# Nanobody design against a molybdopterin synthase sulfur carrier subunit

The target is the molybdopterin synthase sulfur carrier subunit from Alphaproteobacteria.

Target sequence: MKIIYFSWVRERIGINHEIINLPKDINNIEKLLDFLSHKGSGYKDALSNKKVLKFSVNFEFVDITHKIKNDDEIAIFPPVTGG

Starting nanobody, numbered sequentially along the chain: QVQLQESGGGTVQPGGSLKLSCSAAPEIASNILPMGWFRQAPGQEREFVAGIVAEDGYTYYADSVKGRFTISRDNAMNAVYLQMNSVKAEDTAVYYCAAIVNLRSGSRAYLKRYWGQGTQVTVSS

Folding the sequences together gives this model.
Amino acid sequence: MKIIYFSWVRERIGINHEIINLPKDINNIEKLLDFLSHKGSGYKDALSNKKVLKFSVNFEFVDITHKIKNDDEIAIFPPVTGG
Amino acid sequence: QVQLQESGGGTVQPGGSLKLSCSAAPEIASNILPMGWFRQAPGQEREFVAGIVAEDGYTYYADSVKGRFTISRDNAMNAVYLQMNSVKAEDTAVYYCAAIVNLRSGSRAYLKRYWGQGTQVTVSS
Repeated sequence: MKIIYFSWVRERIGINHEIINLPKDINNIEKLLDFLSHKGSGYKDALSNKKVLKFSVNFEFVDITHKIKNDDEIAIFPPVTGG
Repeated sequence: QVQLQESGGGTVQPGGSLKLSCSAAPEIASNILPMGWFRQAPGQEREFVAGIVAEDGYTYYADSVKGRFTISRDNAMNAVYLQMNSVKAEDTAVYYCAAIVNLRSGSRAYLKRYWGQGTQVTVSS
């Protein structure tokens, strides 16, 4: 799975992108965010307020219940009102 | 209105090369976040091919094209390219350009995704 981070999400996590092997029990965006949040304090800081973030899966905007697969491209954007 | 326009599609022999282009309209070009290529063969779902992050030029690929295709961009021309090398019959598809753009309407900012109209690539002997 390819994950791309933008703007202050990227700055708090400390990397622009990563490739992960998606665990079998993680099959939607919400579970992915919980998994990523445990990787470090920057992840927890960036991803804790899930409702303000925007998500795309293969360039389609989705909500946090959207199903995901290990070959998906995921982008995580900050809220657009603050940049 | 057309905000992304693909060109360069056509017929190519197996093992050959073809270069696709995608032009972004000036009003969106400087606000593109990621841009990329997708493809759809008849009877198949649209699949990701390649992407590029506008800010730092990071490129990423589907496993099926890695090492054969290269995505690139021209910052001055607001365009992305897909260089297709060592093409195979399985690469036959309509290729779509896509972008996610940070736009403003008045004082409000929002994200919008654009698709191009598609360009046909046919790999045939």

All structures and changes in binding described here are computed predictions, not measurements.

1. The first candidate carries L33F, Y60R and R113P, and it underperforms the starting design in silico by a wide margin. No reliable complex is predicted. In the starting binder, L33 in CDR1 rests against target F6 and F77, while Y60 in CDR2 lies over target K2, I4 and E73 and hydrogen-bonds to E73. Binder R113 in CDR3 forms a salt bridge with target E60, hydrogen-bonds to the F59 backbone and leans on F61. Proline cannot supply those polar bonds, but the swaps arrive together and none can be singled out. The starting design remains the incumbent.

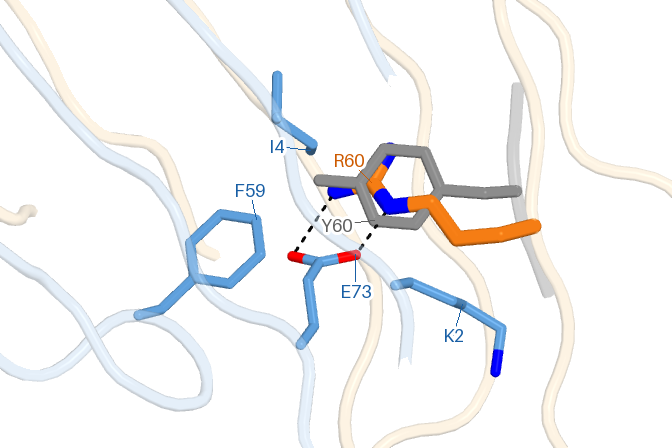
Y60R beside target K2, I4, F59 and E73, with the old side chain in gray, the new one in orange and target residues in blue. Dashes in these pictures mark polar contacts in a single prediction; a bond that most other predictions lack is treated as absent in the text.

2. With L111V in CDR3, the candidate underperforms the incumbent in silico. The binder's leucine touches target K54, F61, F77 and V80, whereas valine keeps only K54 and F61. Both side chains are hydrophobic, so the likely problem is that valine, a carbon shorter, cannot reach across this largely nonpolar patch.

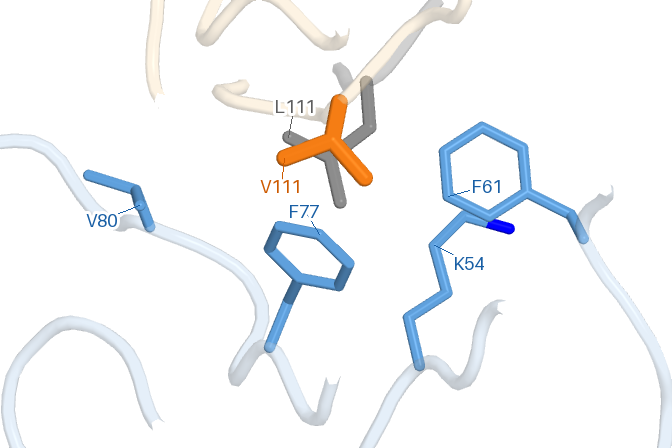
L111V among target K54, F61, F77 and V80.

3. L33V, Y60L and Y110A together underperform heavily in silico. The model finds no convincing way to dock this candidate. Valine shortens the binder side chain facing target F6 and F77, and leucine lacks the hydroxyl that binder Y60 offers to target E73. Binder Y110 in CDR3 only grazes target V80, so it has the least contact to lose, although the individual costs are not separated.

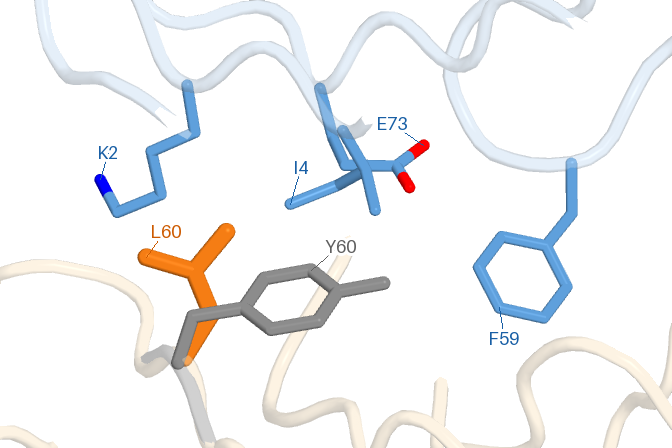
Y60L, laid onto the incumbent's pose, with target K2, I4, F59 and E73.

4. Swapping in Y58A, in CDR2, gives a candidate that underperforms in silico. The binder's tyrosine ring covers target I4 and H17, while alanine leaves both and merely brushes N16. Elsewhere, binder N102 gains a contact with target V80, which apparently does not make up for the lost ring.

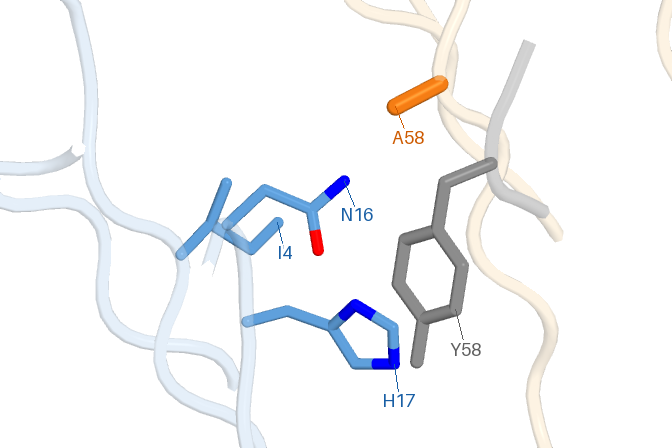
Y58A near target I4, N16 and H17.

5. The L33M candidate performs on a par with the incumbent in silico. Methionine sits against target F6 and F77 just as the binder's leucine does, suggesting that these rings accept either flexible, nonpolar side chain. With nothing gained, L33 stays.

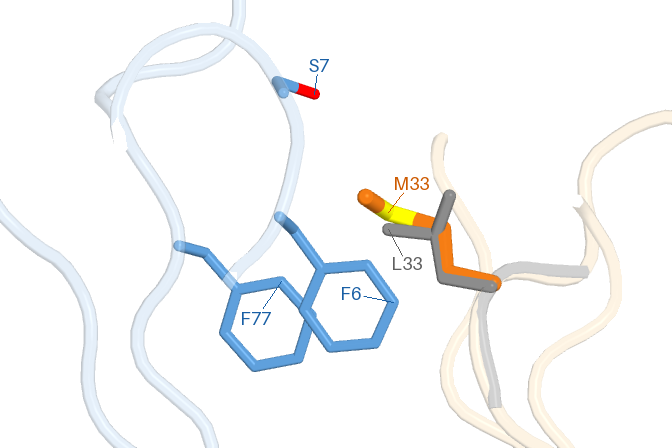
L33M next to target F6, S7 and F77.

6. Combining E55Q, Y58D and R113M yields a candidate that badly underperforms in silico. Its binding mode is too uncertain to read. The swaps remove the charges behind the salt bridges from binder E55 in CDR2 to target R10 and from binder R113 to target E60. They also replace the ring over target I4 and H17 with a short acid. Any of these changes could contribute.

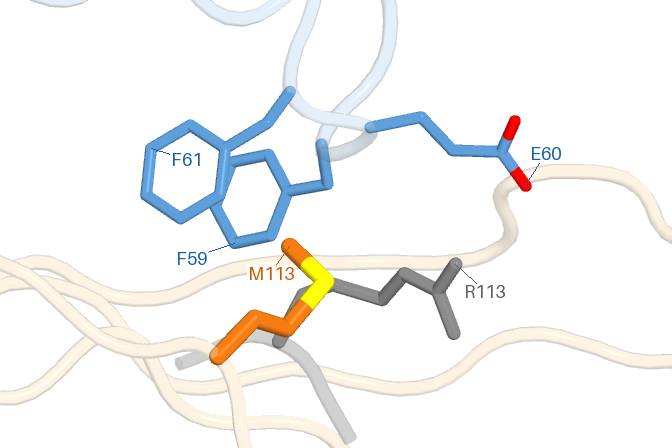
R113M alongside target F59, E60 and F61.

7. G36S, a single swap in CDR1, underperforms the incumbent sharply in silico. No dependable complex emerges. Binder G36 makes only a glancing contact with target F59, so lost contacts do not explain the result. There may be no room for a side chain here, or the nanobody's own fold may rely on glycine.

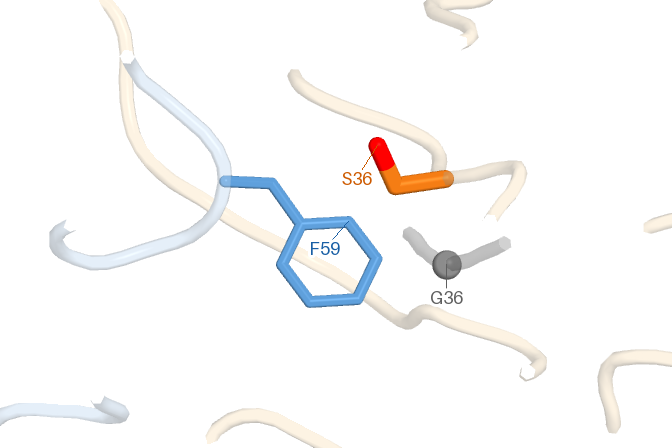
G36S near target F59.

8. Y110L leaves performance essentially unchanged in silico. The binder's tyrosine only skims target V80, and leucine makes no lasting contact with the target. This CDR3 position appears to contribute little to the interface, and the incumbent keeps Y110.

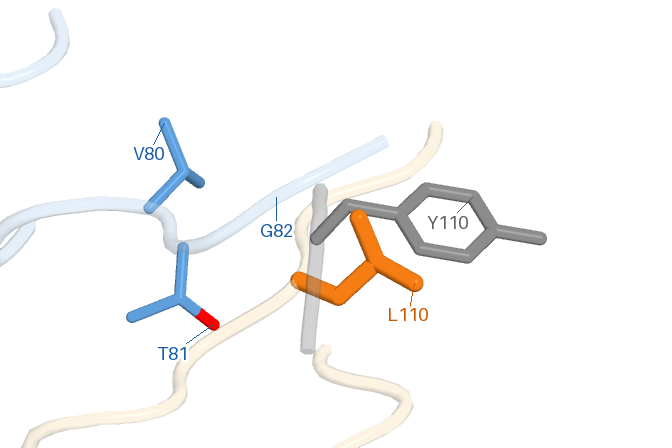
Y110L with target V80, T81 and G82.

9. The candidate bearing L111D underperforms by a large margin in silico. It has no trustworthy docked structure. Aspartate might in principle pair with target K54, but the binder's leucine also lies against target F61, F77 and V80. Burying a charge among those side chains is probably costly. Like the valine result, this points to a need for both length and nonpolar surface.

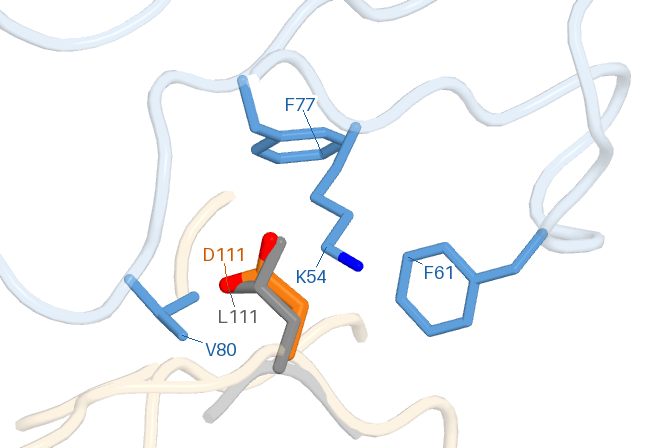
L111D, superimposed on the incumbent's pose, among target K54, F61, F77 and V80.

10. On its own, R113Y makes the candidate underperform severely in silico. The prediction does not settle on a complex. Tyrosine could plausibly stack on target F61, but it cannot form arginine's salt bridge with E60, and its rigid ring may be unable to aim a hydrogen bond at the F59 backbone. This stretch of the target seems to need well-placed polar groups more than aromatic bulk.

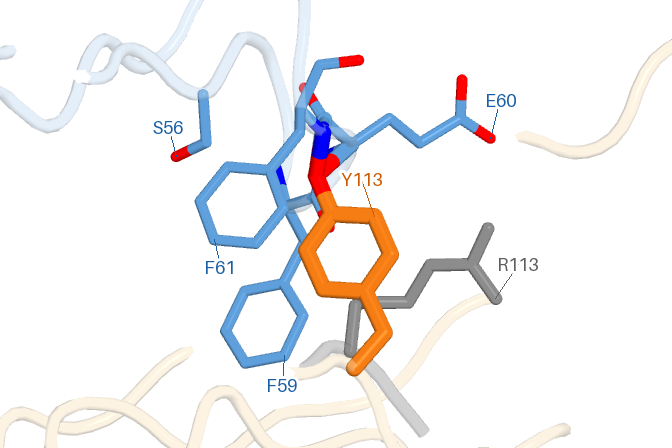
R113Y beside target S56, F59, E60 and F61.

11. L33I, Y58F and L111I, tried as a set, strongly underperform the incumbent in silico. No credible placement on the target is found, although each swap looks conservative. Isoleucine branches closer to the backbone than leucine, which may disturb the fit of binder position 33 against target F6 and F77, or of position 111 against F61 and F77. The removal of binder Y58's hydroxyl is not tested separately.

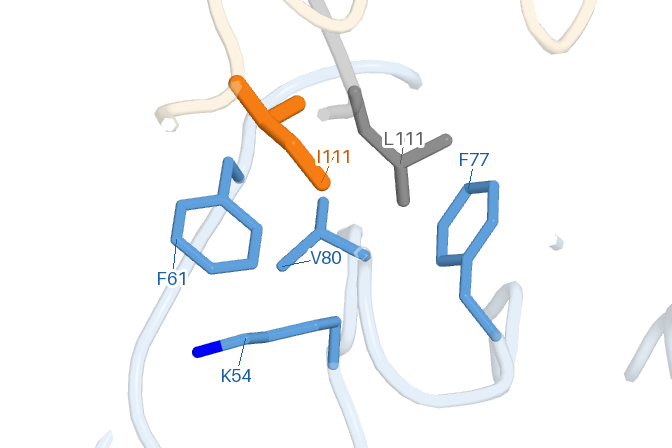
L111I with target K54, F61, F77 and V80.

12. With I100Y in CDR3, the candidate underperforms markedly in silico. Its position on the target is left unresolved. Binder I100 nestles among the rings of target F59, F61 and F77, a natural setting for a compact aliphatic side chain. Tyrosine is probably too large for that space, and its hydroxyl may lack a partner.

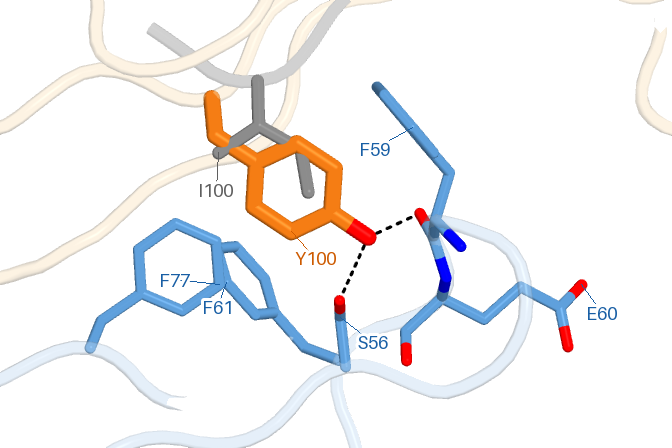
I100Y amid target S56, F59, E60, F61 and F77.

13. The next candidate has Y58F, Y60F and R113K, and it underperforms in silico. Binder F58 still covers target I4 and H17. Binder F60 keeps target I4 and E73 and picks up F59, but loses K2 and the hydrogen bond to E73. Binder K113 preserves the E60 salt bridge and the bond to the target's F59 backbone, while resting on F59 instead of F61. In the framework, binder F48 meets target F59, and binder K66 comes close to the like-charged target K2. The missing hydrogen bond and this repulsion are plausible costs, though no swap is isolated.

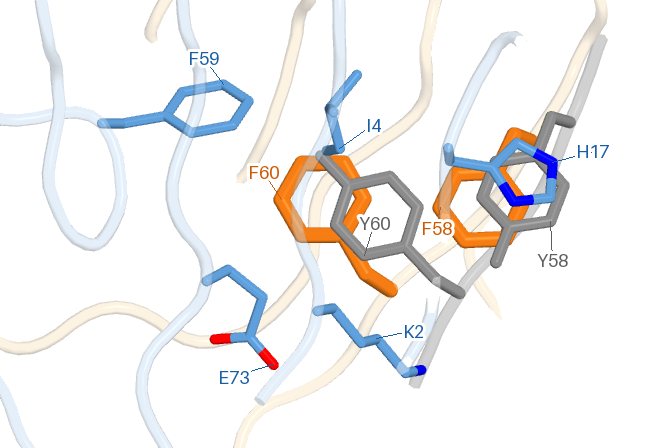
Y60F and Y58F with target K2, I4, H17, F59 and E73.

14. G36K, A99K and R113Q produce a candidate that greatly underperforms in silico. No well-defined complex is obtained. Binder G36 and A99, the latter in CDR3, each just brush target F59, and both become long, charged residues. Glutamine at binder position 113 gives up the salt bridge to target E60. Since even serine is poorly tolerated at position 36, G36K could be enough, so this says little about the other swaps.

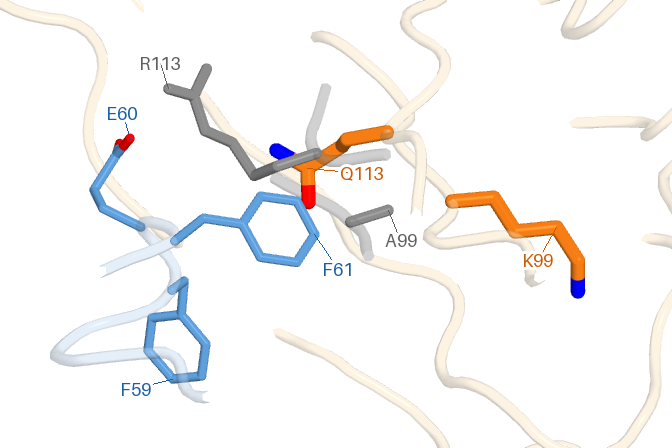
R113Q and A99K near target F59, E60 and F61.

15. E55Y, in CDR2, outperforms the incumbent in silico. The binder's glutamate forms a salt bridge with target R10. Tyrosine gives that up, but lies against target F6, R10 and N16 and hydrogen-bonds to the backbone of Y5 and N16. Neighbouring binder D56 also gains a hydrogen bond to target H17. A ring that covers surface while anchoring its polar tip seems to be worth more here than the charge pair. This candidate becomes the incumbent.

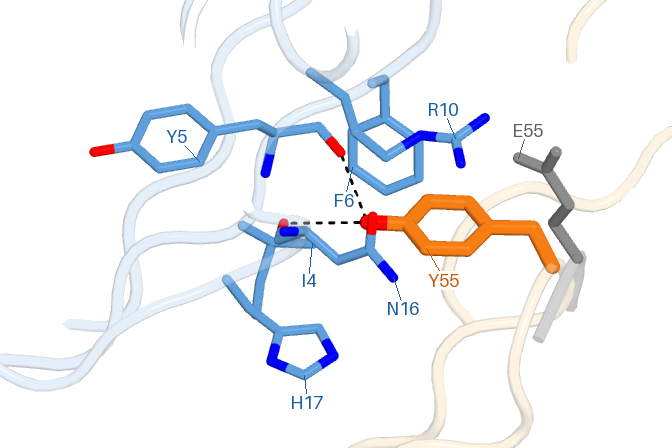
E55Y among target I4, Y5, F6, R10, N16 and H17.

16. Adding P34K in CDR1 gives a candidate that outperforms the Y55 incumbent in silico. The binder's proline touches target F6 and F59. Lysine keeps both contacts and adds a salt bridge to target E73. Its hydrocarbon stem can stand in for the proline ring while its charged end reaches the acid, which probably explains the gain. K34 is carried forward with Y55.

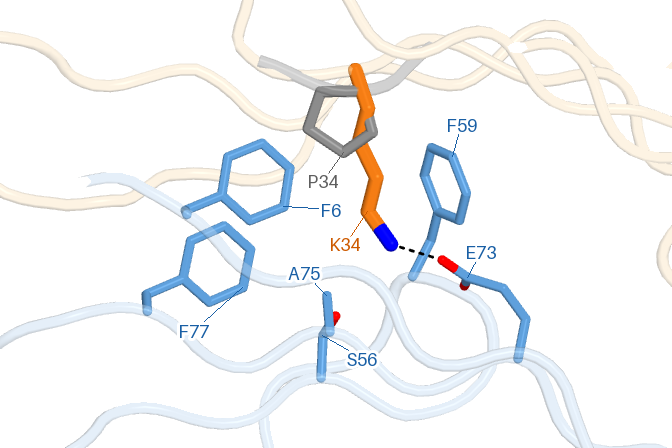
P34K with target F6, S56, F59, E73, A75 and F77.

17. A candidate with N31G, M35F and R113N outperforms the incumbent in silico. In the binder's CDR1, position 31 has no stable target contact before or after, and position 35 only grazes target F59 either way. Binder N113 retains the hydrogen bond to the target's F59 backbone and the contact with F61. It no longer rests against F59, and a hydrogen bond to E60 replaces the salt bridge. Framework residue W115 of the binder now settles against target F59 and E60, perhaps because asparagine leaves it room. A positive charge at position 113 is evidently dispensable in this setting, but the gain belongs to the swaps as a group, and all three enter the incumbent.

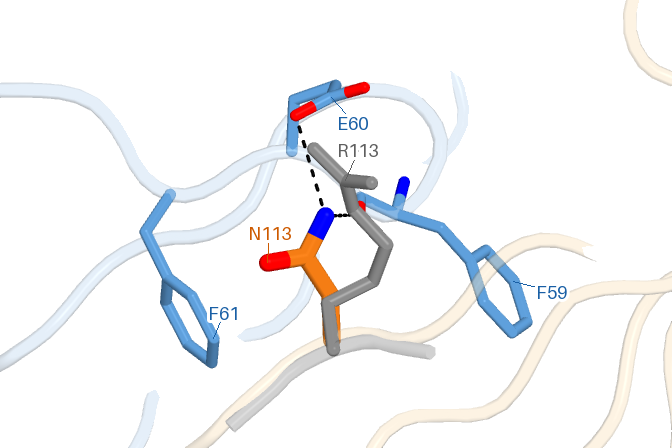
R113N beside target F59, E60 and F61.

18. Y58E, A99L and K112R collectively underperform the incumbent in silico. Binder E58 forms a salt bridge with target K2 and still touches H17, but leaves I4, and binder Y61 loses its backbone hydrogen bond to K2. In CDR3, positions 99 and 112 remain in marginal contact with target F59 and F61, respectively. As with Y58A, uncovering I4 accompanies a poorer result, so the new charge pair may not repay the lost ring. The other swaps could also contribute, and none is kept.

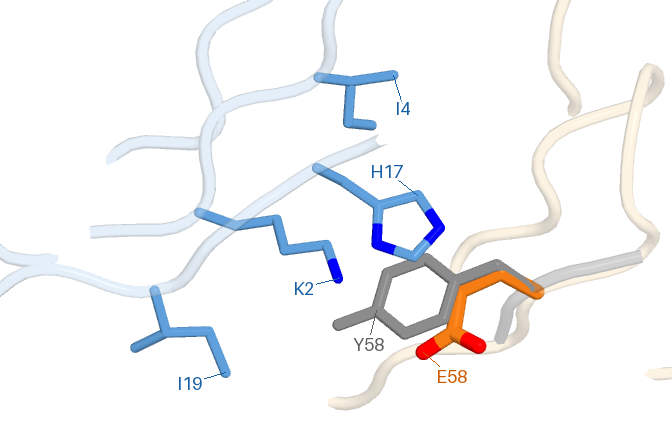
Y58E with target K2, I4, H17 and I19.

19. The candidate carrying V53I, A99W and R104Q underperforms substantially in silico. In CDR2, binder I53 keeps valine's contacts with target I4 and F6 and adds H17. However, binder Y58 comes off target I4, and binder Y61 loses its backbone hydrogen bond to K2. In CDR3, W99 still only skirts target F59, and Q104 drops arginine's faint contact with target G82 and G83. The larger isoleucine may crowd its CDR2 neighbours, or tryptophan may distort CDR3, but the two effects cannot be separated. The incumbent stands.

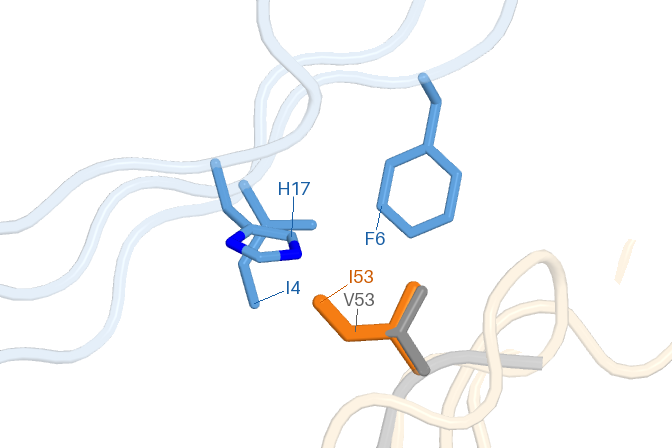
V53I next to target I4, F6 and H17.

The best design overall is candidate 17, which carries N31G, P34K, M35F, E55Y and R113N. It far outperforms the starting nanobody in silico, and its interface is predicted with confidence.

Final sequence: QVQLQESGGGTVQPGGSLKLSCSAAPEIASGILKFGWFRQAPGQEREFVAGIVAYDGYTYYADSVKGRFTISRDNAMNAVYLQMNSVKAEDTAVYYCAAIVNLRSGSRAYLKNYWGQGTQVTVSS

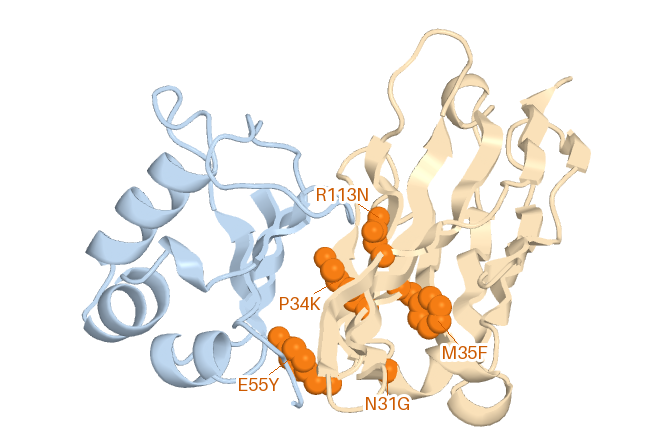
The final complex, with the target in pale blue, the binder in pale orange and the side chains that differ from the start as orange spheres.

The predictions favor a binder that covers the target's aromatic patch of F6, F59, F61 and F77 with well-fitted nonpolar side chains. That means leucine or methionine at binder position 33, isoleucine at 100 and leucine at 111, supported by F38 and A98 against target F59.

Around that patch, they favor side chains that combine packing with a polar bond. Binder Y55 lies on target F6 and R10 and bonds to the backbone of Y5 and N16, while binder K34 and Y60 both engage target E73. Binder V53 and the ring of Y58 cover target I4, D56 bonds to target N16 and H17, and Y61 holds a backbone bond to target K2. At the target's F59 and E60, the best design presents a hydrogen-bonding N113, assisted by framework W115 and a salt bridge from R46 to E60.

The predictions argue against shortening L111 or making it acidic, placing tyrosine at binder position 100 or 113, removing the ring at 58, and replacing G36. A salt bridge appears most useful when packing is preserved, as with K34, and may be worth trading for a closer fit, as with Y55.